# A nanobody against a putative Paraperlucidibaca endonuclease

A tryptophan was the only aromatic residue in this site, lying in a loop beside helices rich in leucine, alanine and arginine. The target was a putative endonuclease from Paraperlucidibaca, possibly a single domain of it, and the binder was a nanobody.

Target sequence: MAVWSVYLLLCHGQRIYTGVSTDVARRVAQHERGTGAKFTRAHTPIALLGTTTCASRGEALRLEHRIKQLSPDAKRALALSWQSGLAPESPSDTPHKHAPPAP

Starting nanobody: DVQLVESGGGLVQAGGSLRLSCAASGFTFSKYQMYWGRQAPGKGREWVSGINSRGNRTAYASSVKGRFTISRDNAKNTLYLQMNNLKPEDTALYYCVKLPGVRELLSLDRGPFEYWGQGTQVTVSS

In silico complex, binder last:
């Protein structure tokens, strides 16, 4: 019963990574370990800003593409209307103790 | 037409307070997240604070956290920024921004997805 999600990850230098996953918590852990993506190896993750679920993988990929066209400020604010990691089982329950501060 | 009109800026002494407003029209304000940005002379744009459509989730840049409070009144179609303990480095043109929803992002052929107001000037003297 995989649910495709788009997520926004705050990274070093106020940069925002947009990604798609069926298991955002696991994917964020990969980013934090440096095994996730070139972007997040170059710009260390700080915090999961939010996630939003999609009806299909195709919808998630389309949404990801459109979100990547937004300014970093717009991406940051967009996550405020999404499911944050405040839910007990979500990745945003993870403390941000290991992320470096934004520059 | 989407229209965002900022007001409440001005000249204020360091340590003082101002309350900015952003009057919104041309869209269903309560459905959209909003944010405040600012641009100091000779500097790039800086994200200041954002708020979700319901007003129950907010975020702040580290430089303003604890001093600024974003809020909205969906009945009055107005976004606010309460600025306390102002510092000279807060001097900037402050503007509000409307962001698209998920359905707009999925359904629109192209932008603009973001709409900006013209801004209101805040000048903090030492």
């Amino acid at each position: 019963m995989a649910v495709w999600s788009v997520y926004l990850l705050l990274c070093h230098g106020q940069r925002i990574y947009t990604g798609v996953s069926t298991d955002v918590a696991r994917r964020v852990a990969q980013h934090e370990r440096g095994t996730g993506a070139k972007f997040t190896r170059a710009h260390t993750p700080i915090a999961l800003l939010g996630t939003t679920t999609c009806a299909s993988r195709g919808e998630a990929l389309r949404l990801e593409h459109r979100i990547k066209q937004l300014s970093p400020d717009a991406k940051r604010a967009l996550a405020l209307s999404w499911q944050s990691g405040l839910a007990p089982e979500s990745p945003s329950d993870t403390p941000h103790k290991h992320a470096p501060p934004a520059p | 037409d989407v229209q965002l009109v900022e007001s409440g800026g001005g000249l204020v002494q360091a340590g003082g307070s101002l309350r900015l407003s952003c009057a919104a029209s041309g869209f269903t304000f309560s459905k959209y997240q909003m944010y405040w940005g600012r641009q100091a002379p000779g500097k790039g744009r800086e994200w200041v604070s954002g708020i979700n459509s319901r007003g129950n989730r907010t975020a702040y840049a580290s430089s303003v956290k604890g001093r600024f409070t974003i809020s909205r009144d969906n009945a009055k179609n107005t976004l606010y920024l309460q600025m306390n303990n102002l510092k000279p480095e807060d001097t900037a043109l402050y503007y509000c921004v409307k962001l698209p929803g998920v359905r707009e992002l999925l359904s629109l052929d192209r932008g603009p997805f973001e709409y900006w107001g013209q801004g209101t000037q805040v000048t903090v003297s030492s």

All structures and binding effects were computed, and none was measured. Numbering runs sequentially along each chain, without an antibody scheme. Mutations always refer to the nanobody, and each mutant was built on and compared with the best design so far, called the reference.

## 1. L106N

L106, in CDR3, lay against target E59, R62 and L63. With asparagine there, predicted affinity decreased, and no reliable complex emerged. Leucine can cover both another leucine and the carbon stems of charged side chains, which a shorter, polar amide probably did poorly.

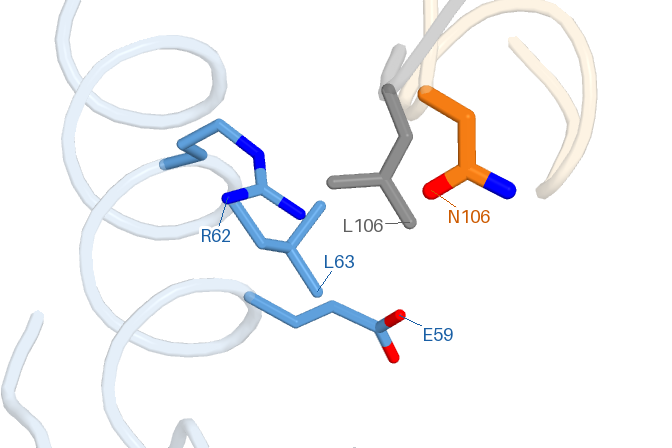
L106N overlaid on the reference pose by target E59, R62 and L63, with the old side chain gray, the new one orange and target residues blue. Here and below, any dashes link polar atoms that lie close in one sampled model; only those that persist from model to model count as bonds in the text.

## 2. Y35W, I51L, T58R and L99D

Y35 in CDR1 touched target D73, A74 and A77, and L99 in CDR3 shared those alanines. I51 and T58 in CDR2 only grazed target L80. Predicted affinity fell, and the binder's placement became uncertain. A bulkier ring or a charge against the nonpolar alanines could have been responsible, but no mutation was isolated.

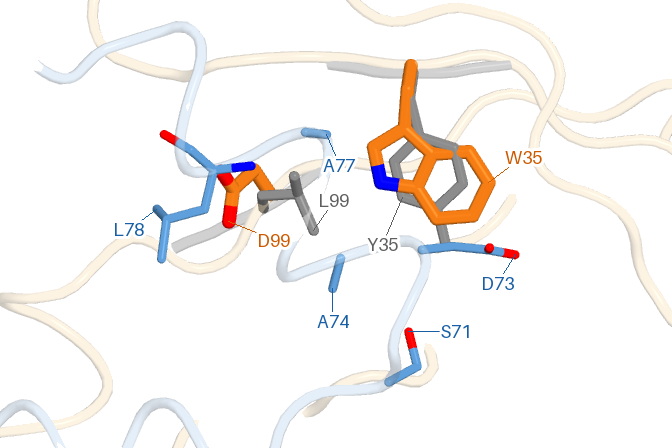
Y35W and L99D overlaid on the reference pose near target D73, A74, A77 and L78.

## 3. Q33V

Q33, in CDR1, rested on target L78 and hydrogen-bonded to S81. The mutation increased predicted affinity, making this mutant the reference. Valine gave up the hydrogen bond and fitted against target A77 and S81, suggesting that a compact nonpolar group suited this helix face better than a flexible amide.

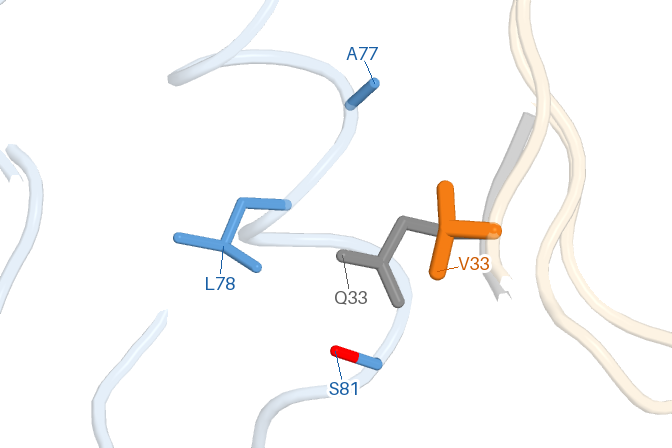
Q33V with target A77, L78 and S81.

## 4. S53A

S53, in CDR2, had no lasting contact with the target. Predicted affinity was essentially unchanged, and the reference stayed. Alanine made no steady contact either, so the lost hydroxyl had probably contributed little.

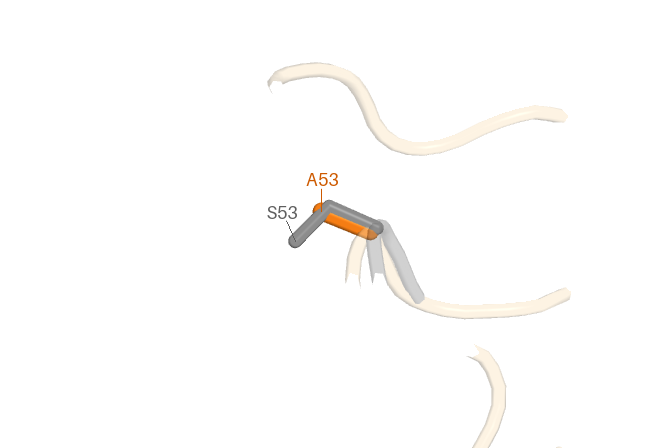
S53A, with no target residue near enough to draw.

## 5. L105Y

L105, in CDR3, nestled among target L63, R66 and L70, with its backbone hydrogen-bonded to R66. Tyrosine caused a large decrease in predicted affinity. The model could not settle on a binding mode, perhaps because the long, rigid ring did not fit the space leucine had filled.

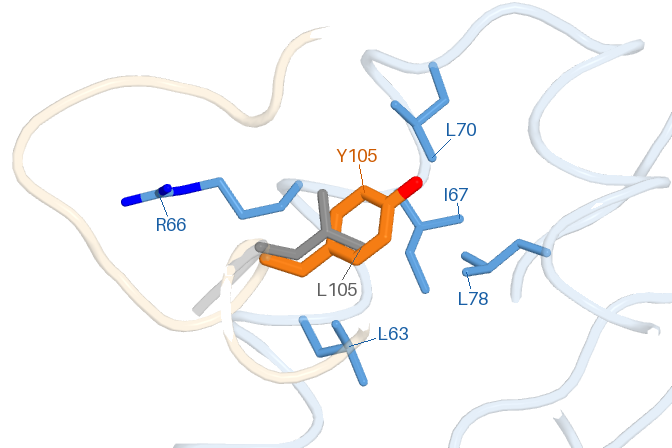
L105Y overlaid on the reference pose among target L63, R66 and L70.

## 6. R57Y

R57, in CDR2, leaned on target L80 and hydrogen-bonded to the backbone of L80 and W82. Predicted affinity decreased. The binder moved, with Y57 against target Q83 and L86 and V33 reaching L80. These new contacts apparently did not make up for the lost backbone bonding.

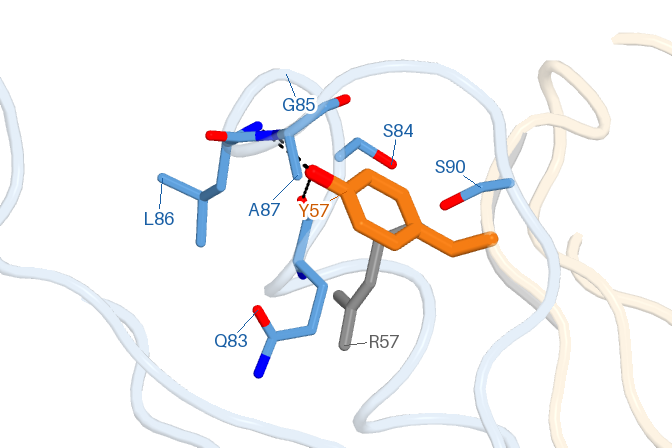
R57Y near target Q83 and L86, with the old binder overlaid on the new pose.

## 7. Y35W, I51V, T58N and L105I

Y35 covered target D73, A74 and A77, I51 and T58 brushed L80, and L105 met L63, R66 and L70. This combination lowered predicted affinity and left no dependable pose. Y35W, shared with mutant 2, was one suspect, though isoleucine's branching near the backbone could also have spoiled the fit at 105.

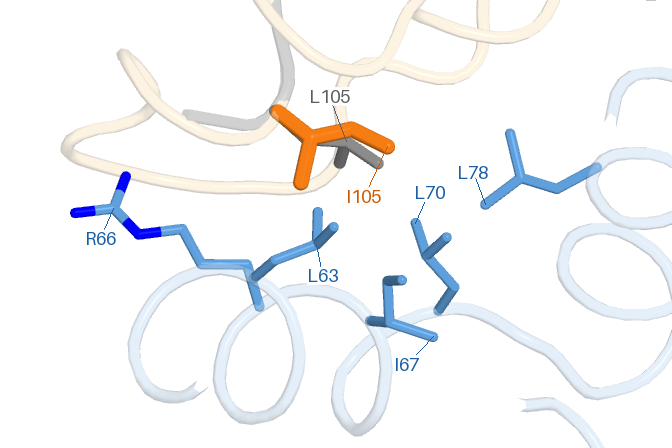
L105I with target L63, R66 and L70.

## 8. L99V

In the reference, L99 spanned target A74, A77 and L78. Predicted affinity increased sharply, and the mutant became the reference. Valine kept only L78, but elsewhere in CDR3, P100 gained target L70 and V102 gained W82. Shortening one side chain probably let the surrounding loop sit closer.

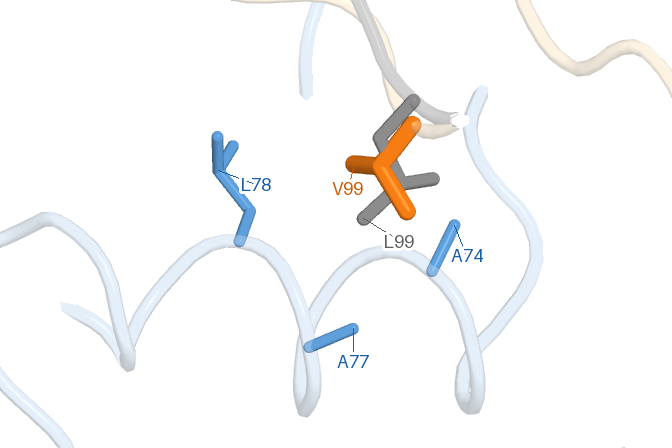
L99V with target A74, A77 and L78.

## 9. R57N

R57 still touched target L80 and bonded to the backbone of L80 and W82. Asparagine left predicted affinity about level and was not adopted. It retained the hydrogen bond to L80, which suggested that a suitable donor mattered more than arginine's length or charge.

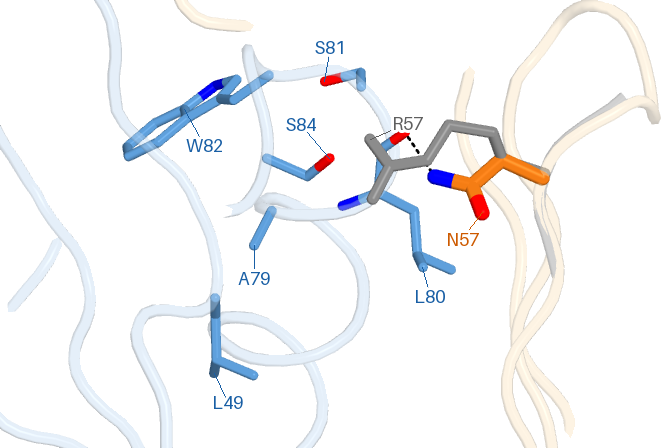
R57N near target L80 and W82.

## 10. D109S

D109, in CDR3, made only glancing contact with target R66. Predicted affinity hardly moved, so the reference stood. Serine was equally peripheral, implying that the negative charge had added little despite the nearby arginine.

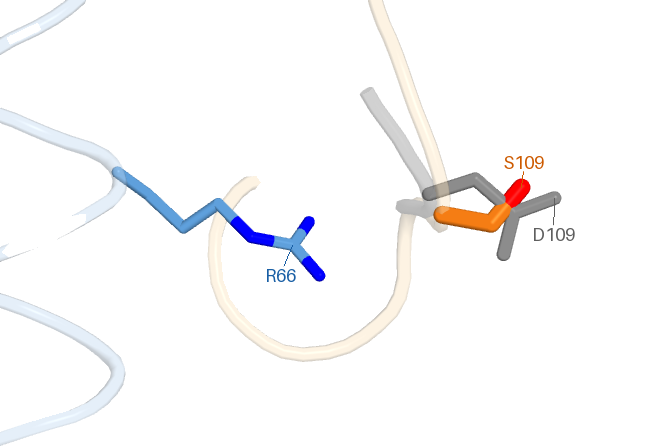
D109S beside target R66.

## 11. R54S, V99L, V102I and L108Q

R54 in CDR2 had no stable target contact. In CDR3, V99 touched target L78, V102 touched L63 and W82, and the L108 backbone bonded to R66. Together the mutations greatly decreased predicted affinity.

S54 remained unengaged and Q108 kept the backbone bond. L99 regained target A74 and A77 and I102 added T52, but L105 lost L70. The larger side chains may have displaced CDR3, although their individual effects could not be separated here.

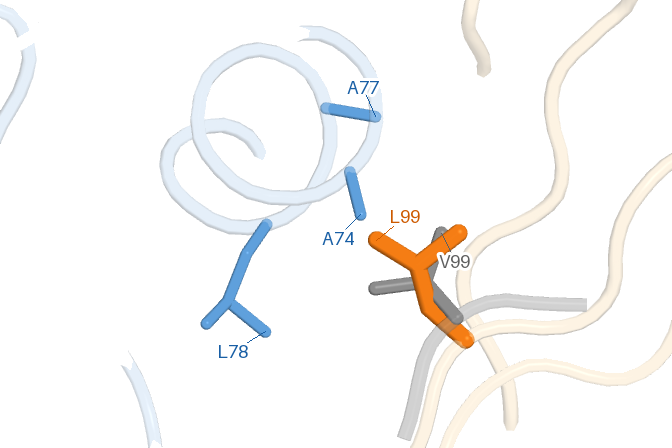
V99L with target A74, A77 and L78.

## 12. S53P, R57N, P100A and D109P

S53 was unengaged, R57 bonded to the backbone of target L80 and W82, P100 lay on L70, and D109 skimmed R66. Predicted affinity increased, and all four mutations entered the reference.

P53 met target S81, N57 kept the L80 bond, and the P109 backbone bonded to R66. A100 only brushed target L78, which V33 picked up and V99 released. The new prolines may have steadied their loops in useful shapes. R57N alone had been neutral, but the gain could not be assigned to any one mutation.

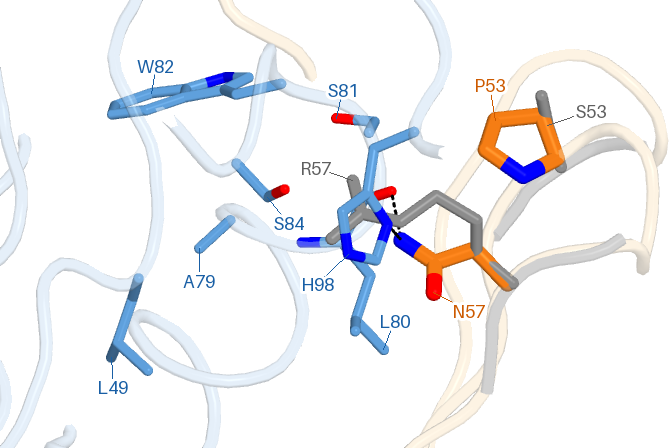
R57N and S53P near target L80, S81 and W82.

## 13. V33P, N57I, A100N and L106Q

V33 touched target A77 and L78, N57 bonded to L80, A100 grazed L78, and L106 covered E59, R62 and L63. A steep drop in predicted affinity followed.

The binder repositioned, with P33 on target A77 and S81, I57 on Q83, N100 still marginal and Q106 retaining only L63. Y35 gained a hydrogen bond to target S71, and F113 reached Q69. Losing the donor at 57 and the leucine at 106 were plausible causes, echoing mutants 6 and 1.

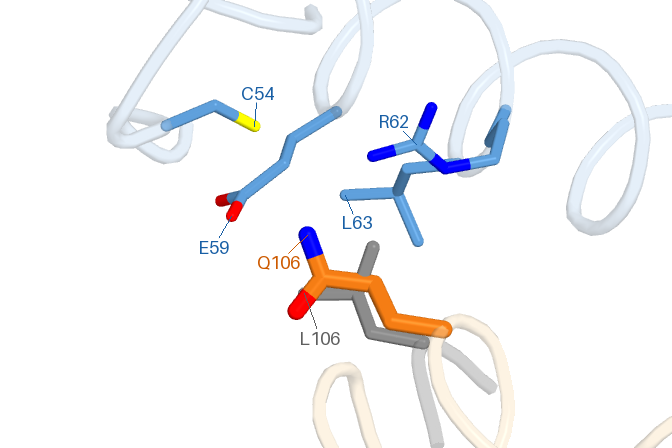
L106Q with target E59, R62 and L63.

## 14. V33A

V33 sat against target A77 and L78. Trimming it to alanine made no appreciable difference to predicted affinity, and valine was retained. A33 kept only A77, so a small nonpolar side chain seemed sufficient even without reaching L78.

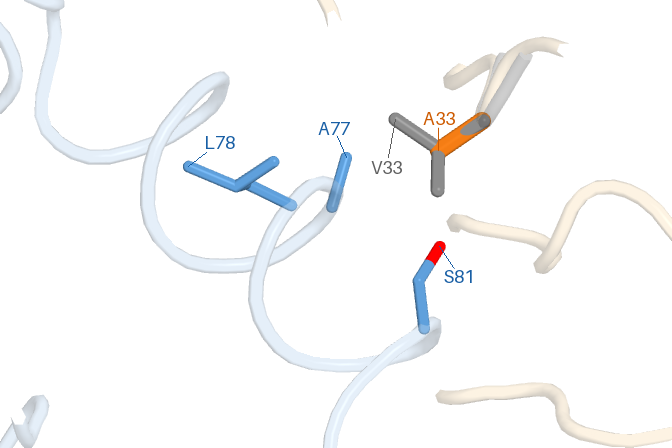
V33A with target A77, L78 and S81.

## 15. V33H, E104R, R110P and E114F

V33 contacted target A77 and L78, while E104 and R110 in CDR3 lightly touched R66. E114, also in CDR3, met target A74 and hydrogen-bonded to the side chain and backbone of S71. Predicted affinity decreased greatly, with no trustworthy complex to inspect. Phenylalanine cannot reproduce glutamate's hydrogen bonding, but crowding at 33, repulsion from target R66 or a reshaped loop could also have contributed.

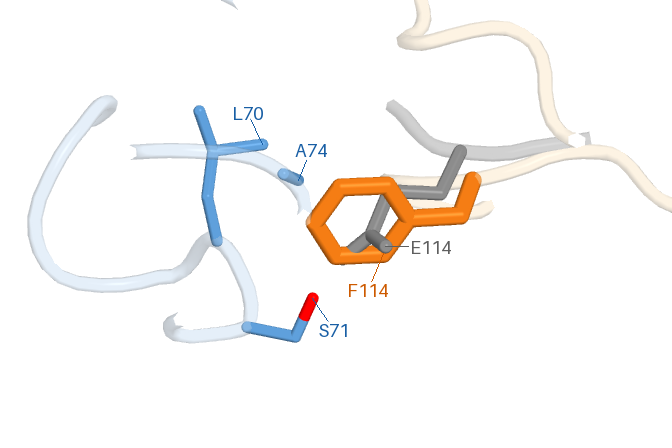
E114F overlaid on the reference pose by target L70, S71 and A74.

## 16. Y35T

The Y35 ring lay across target D73, A74 and A77. Threonine reduced predicted affinity. It scarcely reached A77, and the binder rearranged: V33 traded target L78 for L80 and S81, V99 gained A77, and framework W47 lost R76 and A77. The ring had probably both covered the helix and held its neighbours in position.

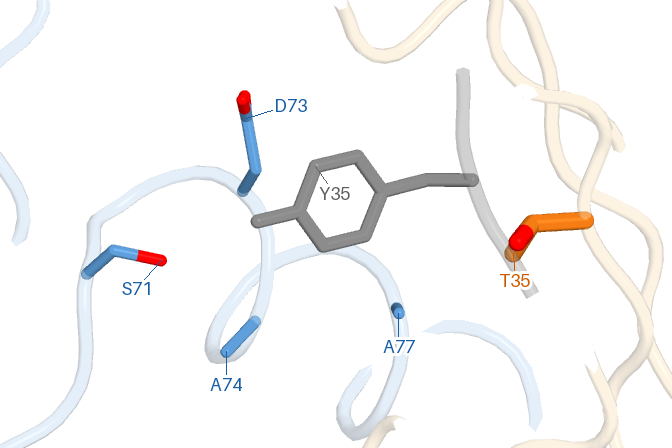
Y35T with target D73, A74 and A77.

## 17. N52I

N52, in CDR2, rested against target L80. Predicted affinity went down with isoleucine. I52 kept L80 and added S81, and E114 gained target L70, but V33 lost L78 and P53 lost S81. The branched side chain may have crowded its neighbours, though the contacts did not clearly explain the decrease.

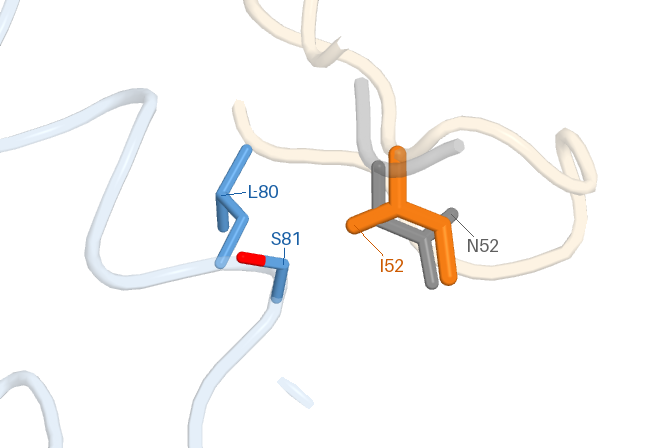
N52I with target L80 and S81.

## 18. V99L

V99 now touched target A74. Restoring leucine decreased predicted affinity. L99 reached target A74, A77 and L78, and L105 gained L78 while V33 lost it. As in mutant 8, valine was favored despite touching less of the helix, presumably because it let the surrounding residues fit better.

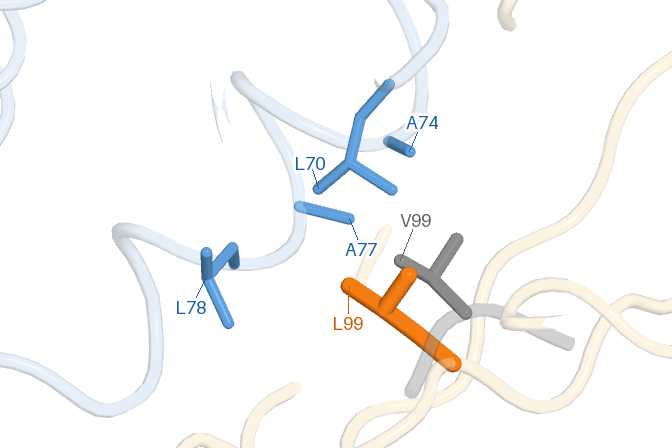
V99L with target L70, A74, A77 and L78.

## 19. F113V

F113, in CDR3, lay against target R66 and L70. Predicted affinity held steady, and the reference was kept. V113 touched target Q69 and L70, the G111 backbone gained a bond to R66, and L105 lost L70. These changes may have offset one another, leaving the ring dispensable.

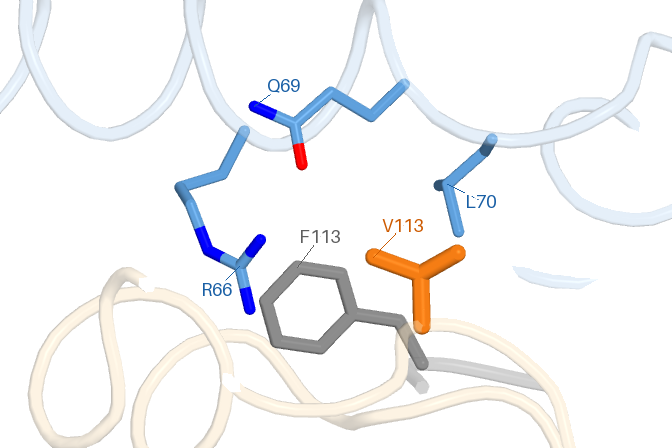
F113V with target R66, Q69 and L70.

## What the predictions favored

Mutant 12 was the best design overall, carrying Q33V, S53P, R57N, L99V, P100A and D109P. Its interface was modelled with confidence, and its predicted affinity was far above that of the starting nanobody.

Final nanobody: DVQLVESGGGLVQAGGSLRLSCAASGFTFSKYVMYWGRQAPGKGREWVSGINPRGNNTAYASSVKGRFTISRDNAKNTLYLQMNNLKPEDTALYYCVKVAGVRELLSLPRGPFEYWGQGTQVTVSS

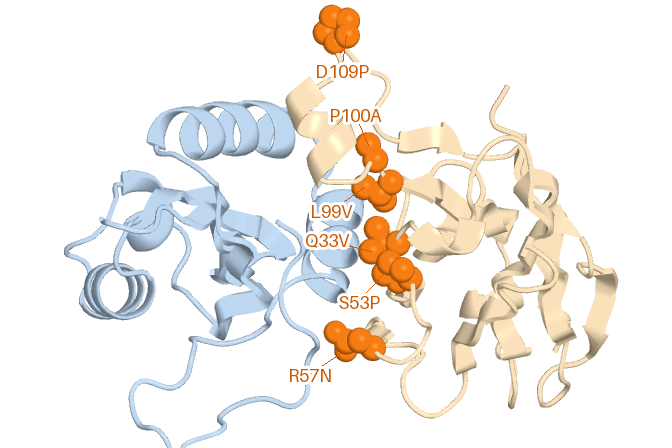
The final complex, with the target pale blue, the binder pale orange and side chains that differ from the start shown as orange spheres.

Around target L63, R66 and L70, the predictions favored leucines at binder positions 105 and 106, with V102 bridging target L63 and W82. Target R66 was held by CDR3 backbone hydrogen bonds and seemed not to need an acidic partner at 109. Position 113 accepted either phenylalanine or valine.

Along target D73 to L78, they favored tyrosine at 35 beside W47, with small nonpolar neighbours: valine or alanine at 33 and valine at 99. Polar residues served the edges, with asparagine at 52, asparagine or arginine at 57 bonding to the target L80 backbone, and E114 bonding to target S71. The case for E114, like that for prolines at 53 and 109, rested on contacts and combined mutations alone.

The substitutions to avoid, by these predictions, were tyrosine at 105 or 57, asparagine at 106, threonine at 35, isoleucine at 52 and leucine at 99. Tryptophan at 35 was also suspect, though never tested alone. Overall, the modelled site favored side chains that fitted alongside their neighbours over those that simply touched more of the target.